# Mutations in a minibinder against anthranilate 1,2-dioxygenase small subunit

The target was the small subunit of anthranilate 1,2-dioxygenase from Pseudomonadota.

Target sequence: MKENVTRVYRGRQSESRELRDLRRDLRDFYEEYTLAIDENELETWLEFFTDDAVYKAISRENWDLSLPLATMYCDGMAMLKDRVQAIRETAVFEPRSQRHFVSGVRLRGTEADGTILVQANYLVTEALSNRDPVVFSVGRYIDRVVRDDSGFRFREHCAVYDNYRVINTLVWPL

Starting binder sequence: MRRRVTIVFDEFLVTVERLPGKSLRVYNNLFGVPLEIDDLDELRARIDRYERVFKNFESKRNRERARALIEILREFL

Here is the predicted structure of the unmutated complex.
Amino acid sequence: MKENVTRVYRGRQSESRELRDLRRDLRDFYEEYTLAIDENELETWLEFFTDDAVYKAISRENWDLSLPLATMYCDGMAMLKDRVQAIRETAVFEPRSQRHFVSGVRLRGTEADGTILVQANYLVTEALSNRDPVVFSVGRYIDRVVRDDSGFRFREHCAVYDNYRVINTLVWPL
Amino acid sequence: MRRRVTIVFDEFLVTVERLPGKSLRVYNNLFGVPLEIDDLDELRARIDRYERVFKNFESKRNRERARALIEILREFL
Repeated sequence: MKENVTRVYRGRQSESRELRDLRRDLRDFYEEYTLAIDENELETWLEFFTDDAVYKAISRENWDLSLPLATMYCDGMAMLKDRVQAIRETAVFEPRSQRHFVSGVRLRGTEADGTILVQANYLVTEALSNRDPVVFSVGRYIDRVVRDDSGFRFREHCAVYDNYRVINTLVWPL
Repeated sequence: MRRRVTIVFDEFLVTVERLPGKSLRVYNNLFGVPLEIDDLDELRARIDRYERVFKNFESKRNRERARALIEILREFL
């Protein structure tokens, strides 16, 4: 007589309360982060980062090959502020609306200093005037997040995009 | 005259390409905002605006990169 084995997906039933609360709080953090961008609150966007944070938007190919060239790159708060100033003062583009969606926020570990390793999926839609929304970018966040008395901040925020075409109209952060 | 310039320096990337019809297409990863510039008067105006804005950047590294971008753009005048 052969014995049959049935696999059953069990979700996160063995997860501790602390871990579930952390993941929920991180999900809320990502929702607030993306809302700031979508509402054109880029000065608020800066507050999601530590002073020494690194922000990148990088192709999947460059990420997988450990190549440093990124589509958008800021190392430290001074460069992040410069990015906001560039968007405000120099960008010329057709009016558009973006919407960020984040799902699958996962805790990948914790570093010795308490830094939280987080991964998530992202999708950004974009609509120009008189046109239907399209998928602008899809990929994953690969992040290092710190927590202090005031909440979470990115020490590293890396948007690894799956787009085959170079994102050559990347105005707003991912 | 048609040409394309691509410079990679310390993770800084600039591509400037002259398109048919004398437009330029400019991309750089310092600001991540691509442009099409239709003529030399617009190119001059862009360079002037960049000079005014970029000298106020907080990052010395970004000011150096912005200067390099402006120098490349001037080659297309």

Every structure and binding outcome described here was computed, and none was measured in an experiment.

1. The first round put leucine in place of Tyr27 and isoleucine in place of Arg61 in the binder. Predicted binding was essentially unchanged, so the starting design remained the template, the design on which further mutations were made. Position 27 lost only marginal contacts. In the second helix, Ile61 gave up a salt bridge to target Asp75 and lay against target Met79, a hydrophobic contact that may have offset the loss.

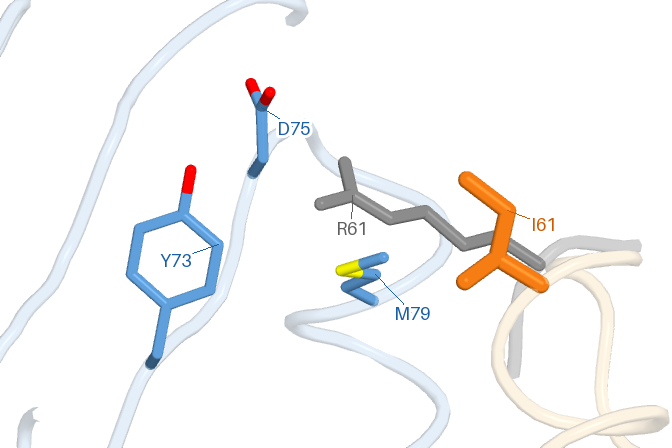
Isoleucine in place of Arg61 near target Asp75 and Met79, with the old side chain gray, the new one orange and target residues blue. Dashes in these pictures mark polar contacts in a single prediction; a bond that most other predictions lack is treated as absent in the text.

2. Proline in place of Leu30, tyrosine in place of Phe31 and arginine in place of Phe57 sharply reduced predicted binding. The variant could not be placed reliably on the target. In the template's loops, the Phe31 backbone hydrogen-bonded to target Arg83, and Phe57 rested against target Asp82 and Gln85. Proline may have distorted one loop and arginine disrupted the other's packing, but their effects could not be separated.

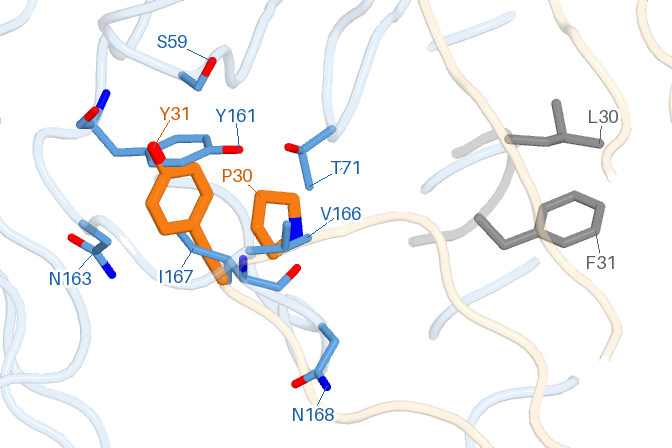
Tyrosine in place of Phe31 and proline in place of Leu30, overlaid on the template's pose near target Thr71, Ile167 and Asn168.

3. With methionine in place of Phe31, lysine in place of Arg46 and tyrosine in place of Phe57, predicted affinity fell. Tyr57 kept the old ring's partners, Met31 added a contact with target Thr90, and binder Gly32 gained a backbone hydrogen bond with target Leu170. The visible cost was in the first helix, where the shorter Lys46 no longer reached target Val92, though this explained the decline poorly.

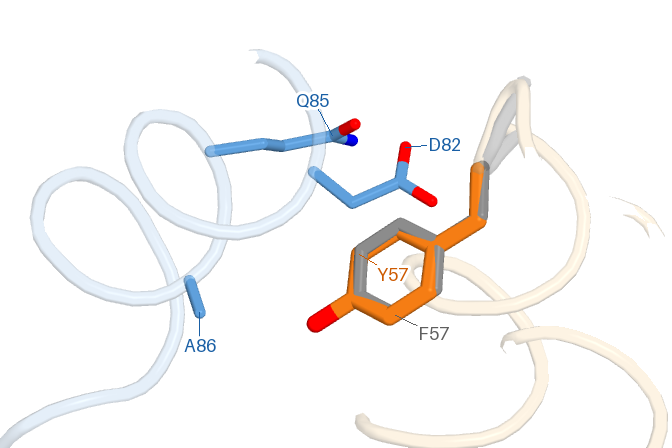
Tyrosine in place of Phe57, beside target Asp82, Gln85 and Ala86.

4. Tryptophan in place of Glu11 and glutamine in place of Leu30 were predicted to boost binding, and both loop mutations entered the template. Glu11 had contacted target Pro68 and hydrogen-bonded to Tyr73. Tryptophan lost that bond but spread across target Lys56, Pro68, Leu69, Ala70 and Tyr73, a largely nonpolar patch suited to a broad ring. Where Leu30 had only grazed target Arg83, Gln30 bonded to it through the main chain, met target Met72 and hydrogen-bonded to the Ala70 backbone. Either mutation, or both, could have supplied the gain.

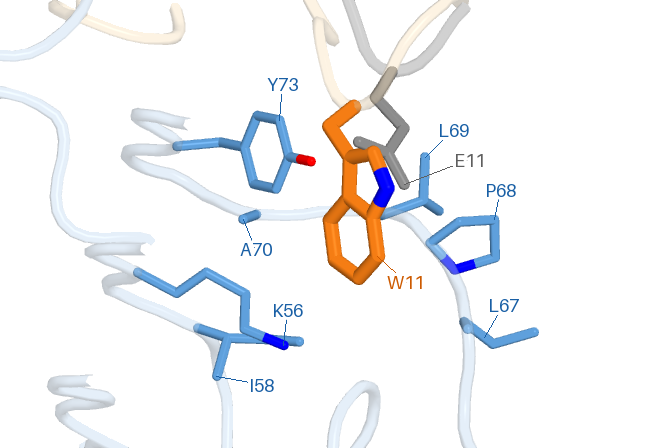
Tryptophan in place of Glu11, with target Lys56, Pro68, Leu69, Ala70 and Tyr73.

5. Methionine in place of Gln30, leucine in place of Phe54 and tyrosine in place of Arg61 left predicted affinity about level, and the template was kept. Leu54 lost contact with target Thr90, and Tyr61 lost all of arginine's contacts, including the salt bridge to target Asp75. However, the binder shifted, settling Met30 against target Tyr73 and Met79. New hydrogen bonds from binder Tyr27, Asn29 and Gly32 may have compensated.

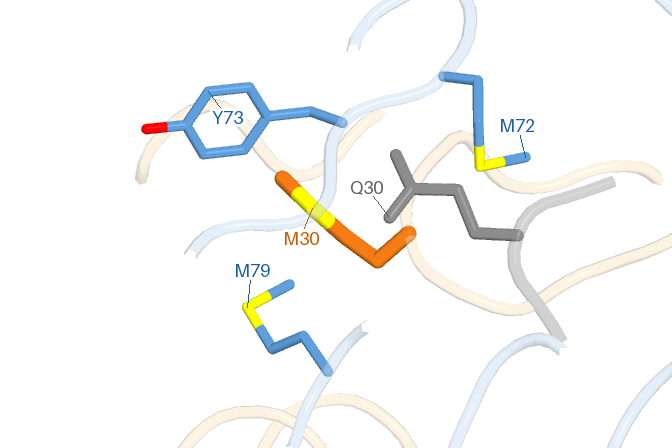
Methionine in place of Gln30 near target Met72, Tyr73 and Met79, with the template overlaid on the new pose.

6. Isoleucine in place of Val53 and glutamine in place of Arg61 reduced predicted binding. In the first helix, Ile53 kept contact with target Glu89 and Thr90 but lost Gln85. Neutral Gln61 gave up the salt bridge to target Asp75 and a hydrogen bond to Tyr73, while binder Trp11 lost part of its patch. Since Arg61 had been replaced before without net cost, missing compensation was a plausible cause here.

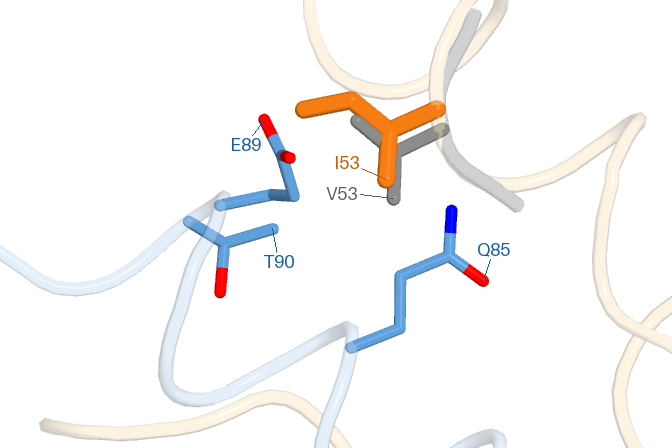
Isoleucine in place of Val53, facing target Gln85, Glu89 and Thr90.

7. This round put histidine in place of Tyr50, leucine in place of Val53 and arginine in place of Phe57. Predicted affinity fell steeply, and no dependable model of the complex emerged. The original residues had covered the target helix at Asp82, Gln85, Glu89 and Thr90. Arg57 also featured in the steep loss of round 2, suggesting that aromatic packing suited this site better than positive charge, although that mutation was never tested alone.

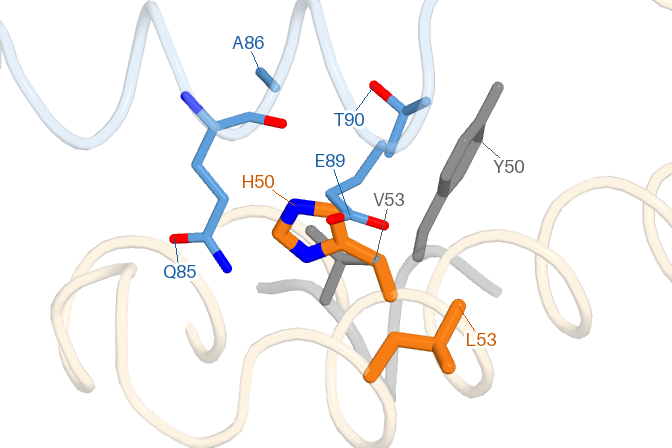
Leucine in place of Val53 and histidine in place of Tyr50, overlaid on the template's pose near target Gln85, Glu89 and Thr90.

8. Alanine in place of Val8, valine in place of Gln30 and aspartate in place of Glu58 were predicted to diminish binding. Position 8 stayed peripheral, but Val30 lost the hydrogen bonds to target Ala70 and Arg83. Asp58 kept its loop's backbone bond to target Asp82 while placing a negative charge close to that carboxylate, probably unfavorably. Binder Arg61 also lost its salt bridge.

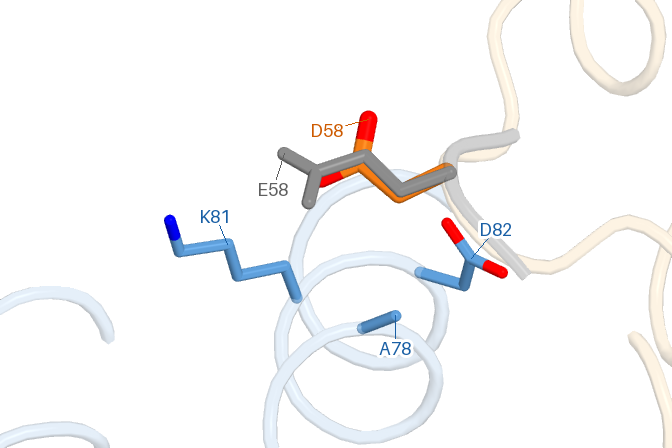
Aspartate in place of Glu58, near target Ala78, Lys81 and Asp82.

9. With valine in place of Gly32 and glutamate in place of Leu35, both in the binder's fourth strand, predicted affinity fell. Val32, like glycine, only skimmed the target, and Glu35 merely brushed target Val92, a poor partner for a charge. Meanwhile binder Trp11 lost contact with target Lys56, Leu69 and Ala70, so the cost may have arisen away from the mutations.

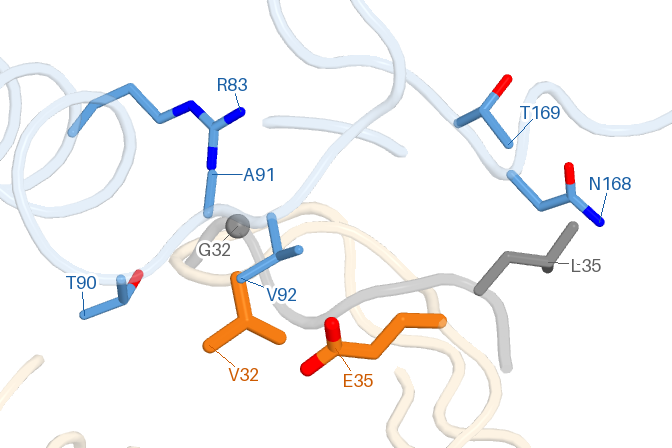
Valine in place of Gly32 and glutamate in place of Leu35, with target Arg83, Thr90 and Val92.

10. Leucine in place of Asn29, again with valine in place of Gly32, reduced predicted binding. Neither position made firm contact before or after. Binder Glu58 gained a contact with target Lys81, but Trp11 lost the same partners as in round 9. The shared valine may have altered how the binder sat, though neither round isolated it.

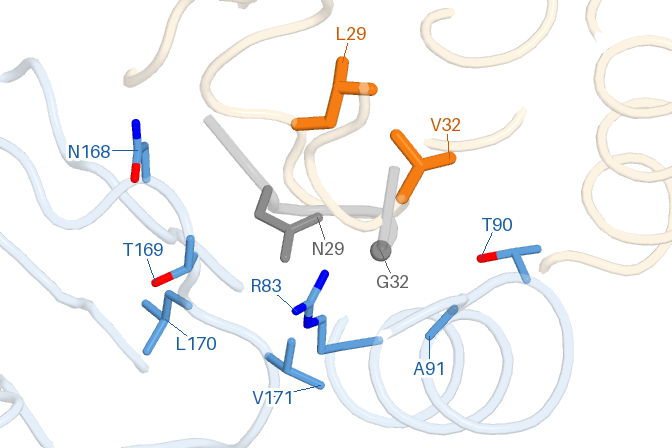
Leucine in place of Asn29 and valine in place of Gly32, with target Arg83, Thr90 and Ala91.

11. Valine in place of Gly32 was next combined with threonine in place of Val33 and aspartate in place of Pro34. Predicted affinity rose, and all three joined the template. This stretch had scarcely engaged the target, but now the backbones of binder Phe31 and Val32 paired with those of target Ala91 and Val92. Thr33 hydrogen-bonded to the Val92 backbone and met target Thr169, while Asp34 only grazed target Asn168. Adding a hydroxyl and removing proline's constraint may have allowed a pairing that Val32 had not produced in rounds 9 and 10.

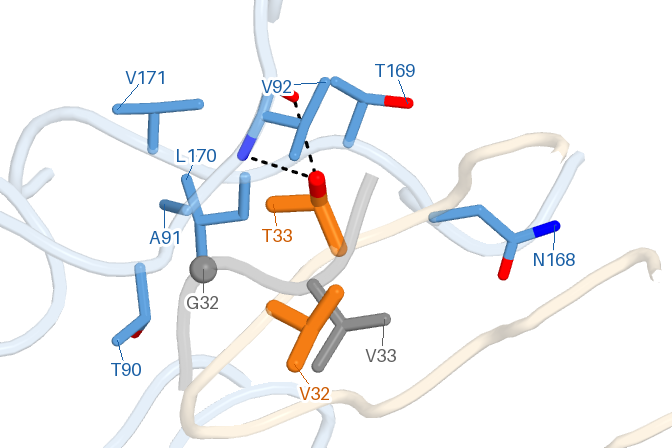
Threonine in place of Val33 and valine in place of Gly32, with target Ala91, Val92 and Thr169.

12. Leucine in place of Gln30 and glycine in place of Val32, both returns to starting residues, were predicted to diminish binding. Leu30 kept the backbone bond to target Arg83 but lost glutamine's contact with target Met72 and its hydrogen bond, by then directed at the Tyr73 backbone. The pairing with target Ala91 and Val92 also disappeared, perhaps because glycine favors an extended strand less than valine does.

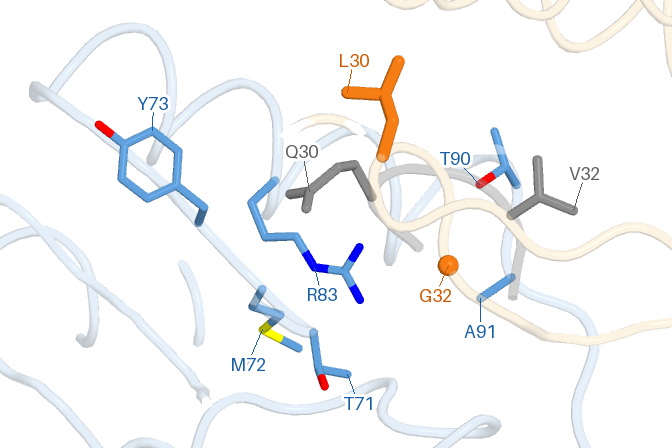
Leucine in place of Gln30 and glycine in place of Val32, with target Met72, Tyr73, Arg83 and Ala91.

13. Serine in place of Phe54 and arginine in place of Asn62 greatly reduced predicted binding, leaving the binder's position uncertain. Phe54 had leaned on target Thr90, while Asn62 had nestled against target Met79 and hydrogen-bonded to Asp82. Serine may have left a cavity, and arginine may have been too long for the space, but both explanations were inferred from the template.

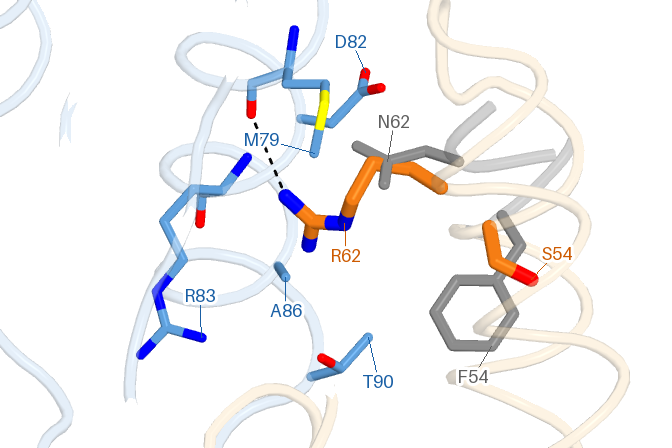
Arginine in place of Asn62 and serine in place of Phe54, with target Met79, Asp82 and Thr90.

14. With aspartate in place of Val32, lysine in place of Asn56 and serine in place of Asn62, predicted affinity fell. Lys56 gained a salt bridge to target Glu89, and Ser62 still bonded to target Asp82, though it no longer reached Met79. Backbone pairing with target Ala91 and Val92 was lost again, consistent with aspartate being a poor strand former. The new salt bridge apparently could not repay these losses.

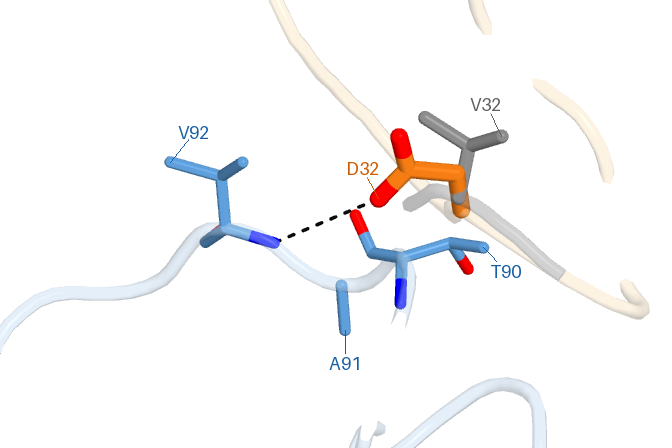
Aspartate in place of Val32, beside target Thr90, Ala91 and Val92.

15. Phenylalanine in place of Asn29 and leucine in place of Phe31 were predicted to diminish binding severely. Asn29 had made only glancing contacts, and Phe29 found no stable partner. Leu31 kept a backbone bond to target Thr90 but lost contact with Ala86 and pairing with Ala91, while binder Val32 lost its bond to target Val92. The original loop residues may have held the adjoining strand in position.

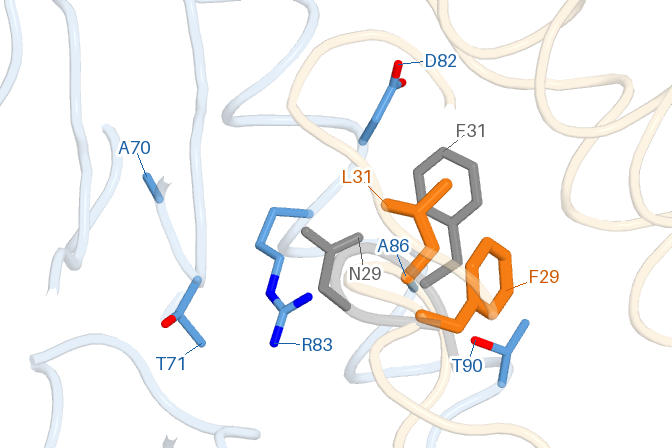
Phenylalanine in place of Asn29 and leucine in place of Phe31, with target Ala70, Arg83, Ala86 and Thr90.

16. Tyrosine went in place of Arg49 and tryptophan in place of Ser59, and predicted affinity fell sharply. Tyr49 hydrogen-bonded to target Glu89 but could not reproduce arginine's salt bridge. Trp59 kept serine's contacts with target Ala78, Met79 and Asp82, gaining no partner for its bulk. Binder Glu58 lost its salt bridge to target Lys81, and Trp11 lost some packing. Crowding may have contributed, but the contacts only partly explained so large a drop.

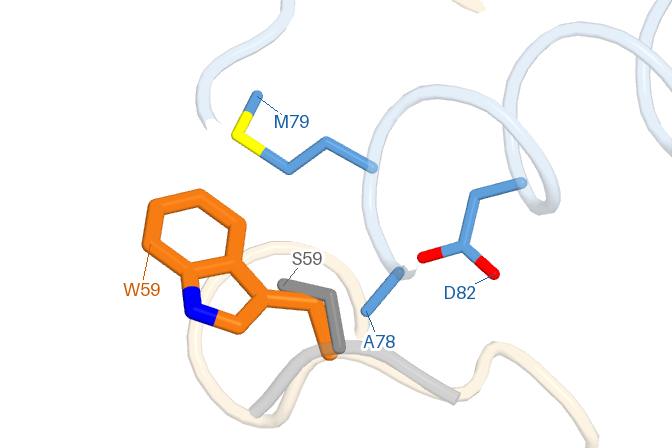
Tryptophan in place of Ser59, near target Ala78, Met79 and Asp82.

The best design was the template from round 11, carrying Trp11, Gln30, Val32, Thr33 and Asp34. Its predicted binding was greatly improved over the start, and its interface was modelled with confidence.

Final binder sequence: MRRRVTIVFDWFLVTVERLPGKSLRVYNNQFVTDLEIDDLDELRARIDRYERVFKNFESKRNRERARALIEILREFL

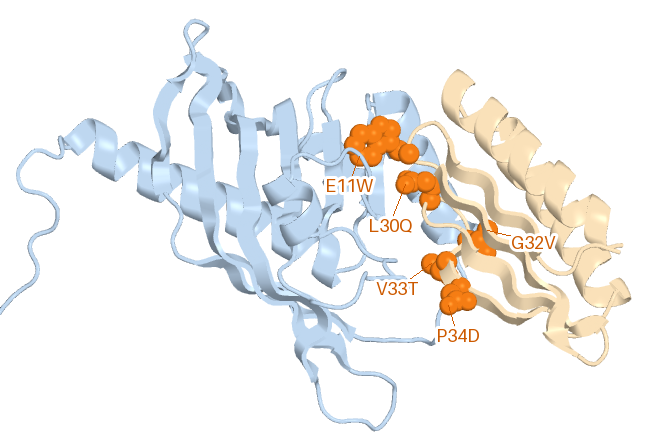
The final complex, with the target pale blue, the binder pale orange and side chains that differ from the start as orange spheres.

Overall, the predictions favored a large aromatic residue at binder position 11, covering target Pro68, Leu69, Ala70 and Tyr73, and a glutamine at 30 able to reach the target backbone, although methionine was tolerated in a shifted pose. They also favored backbone pairing with target Ala91 and Val92, obtained with Phe31 followed by Val32, Thr33 and Asp34 as a set. Along the target helix, the preferred design kept hydrophobic or aromatic side chains at binder positions 50, 53, 54 and 57, and compact polar ones at 59 and 62. Binder Arg49, Glu58 and Arg61 complemented the charges of target Glu89, Lys81 and Asp75 respectively, with Arg61 sometimes replaceable.

The predictions disfavored combinations that removed the phenylalanines at 31 or 57, put bulky residues at 29, 59 or 62, returned glycine or introduced aspartate at 32, or brought an acid close to target Asp82. Because every round changed several residues, these preferences applied more securely to the combinations than to any single mutation.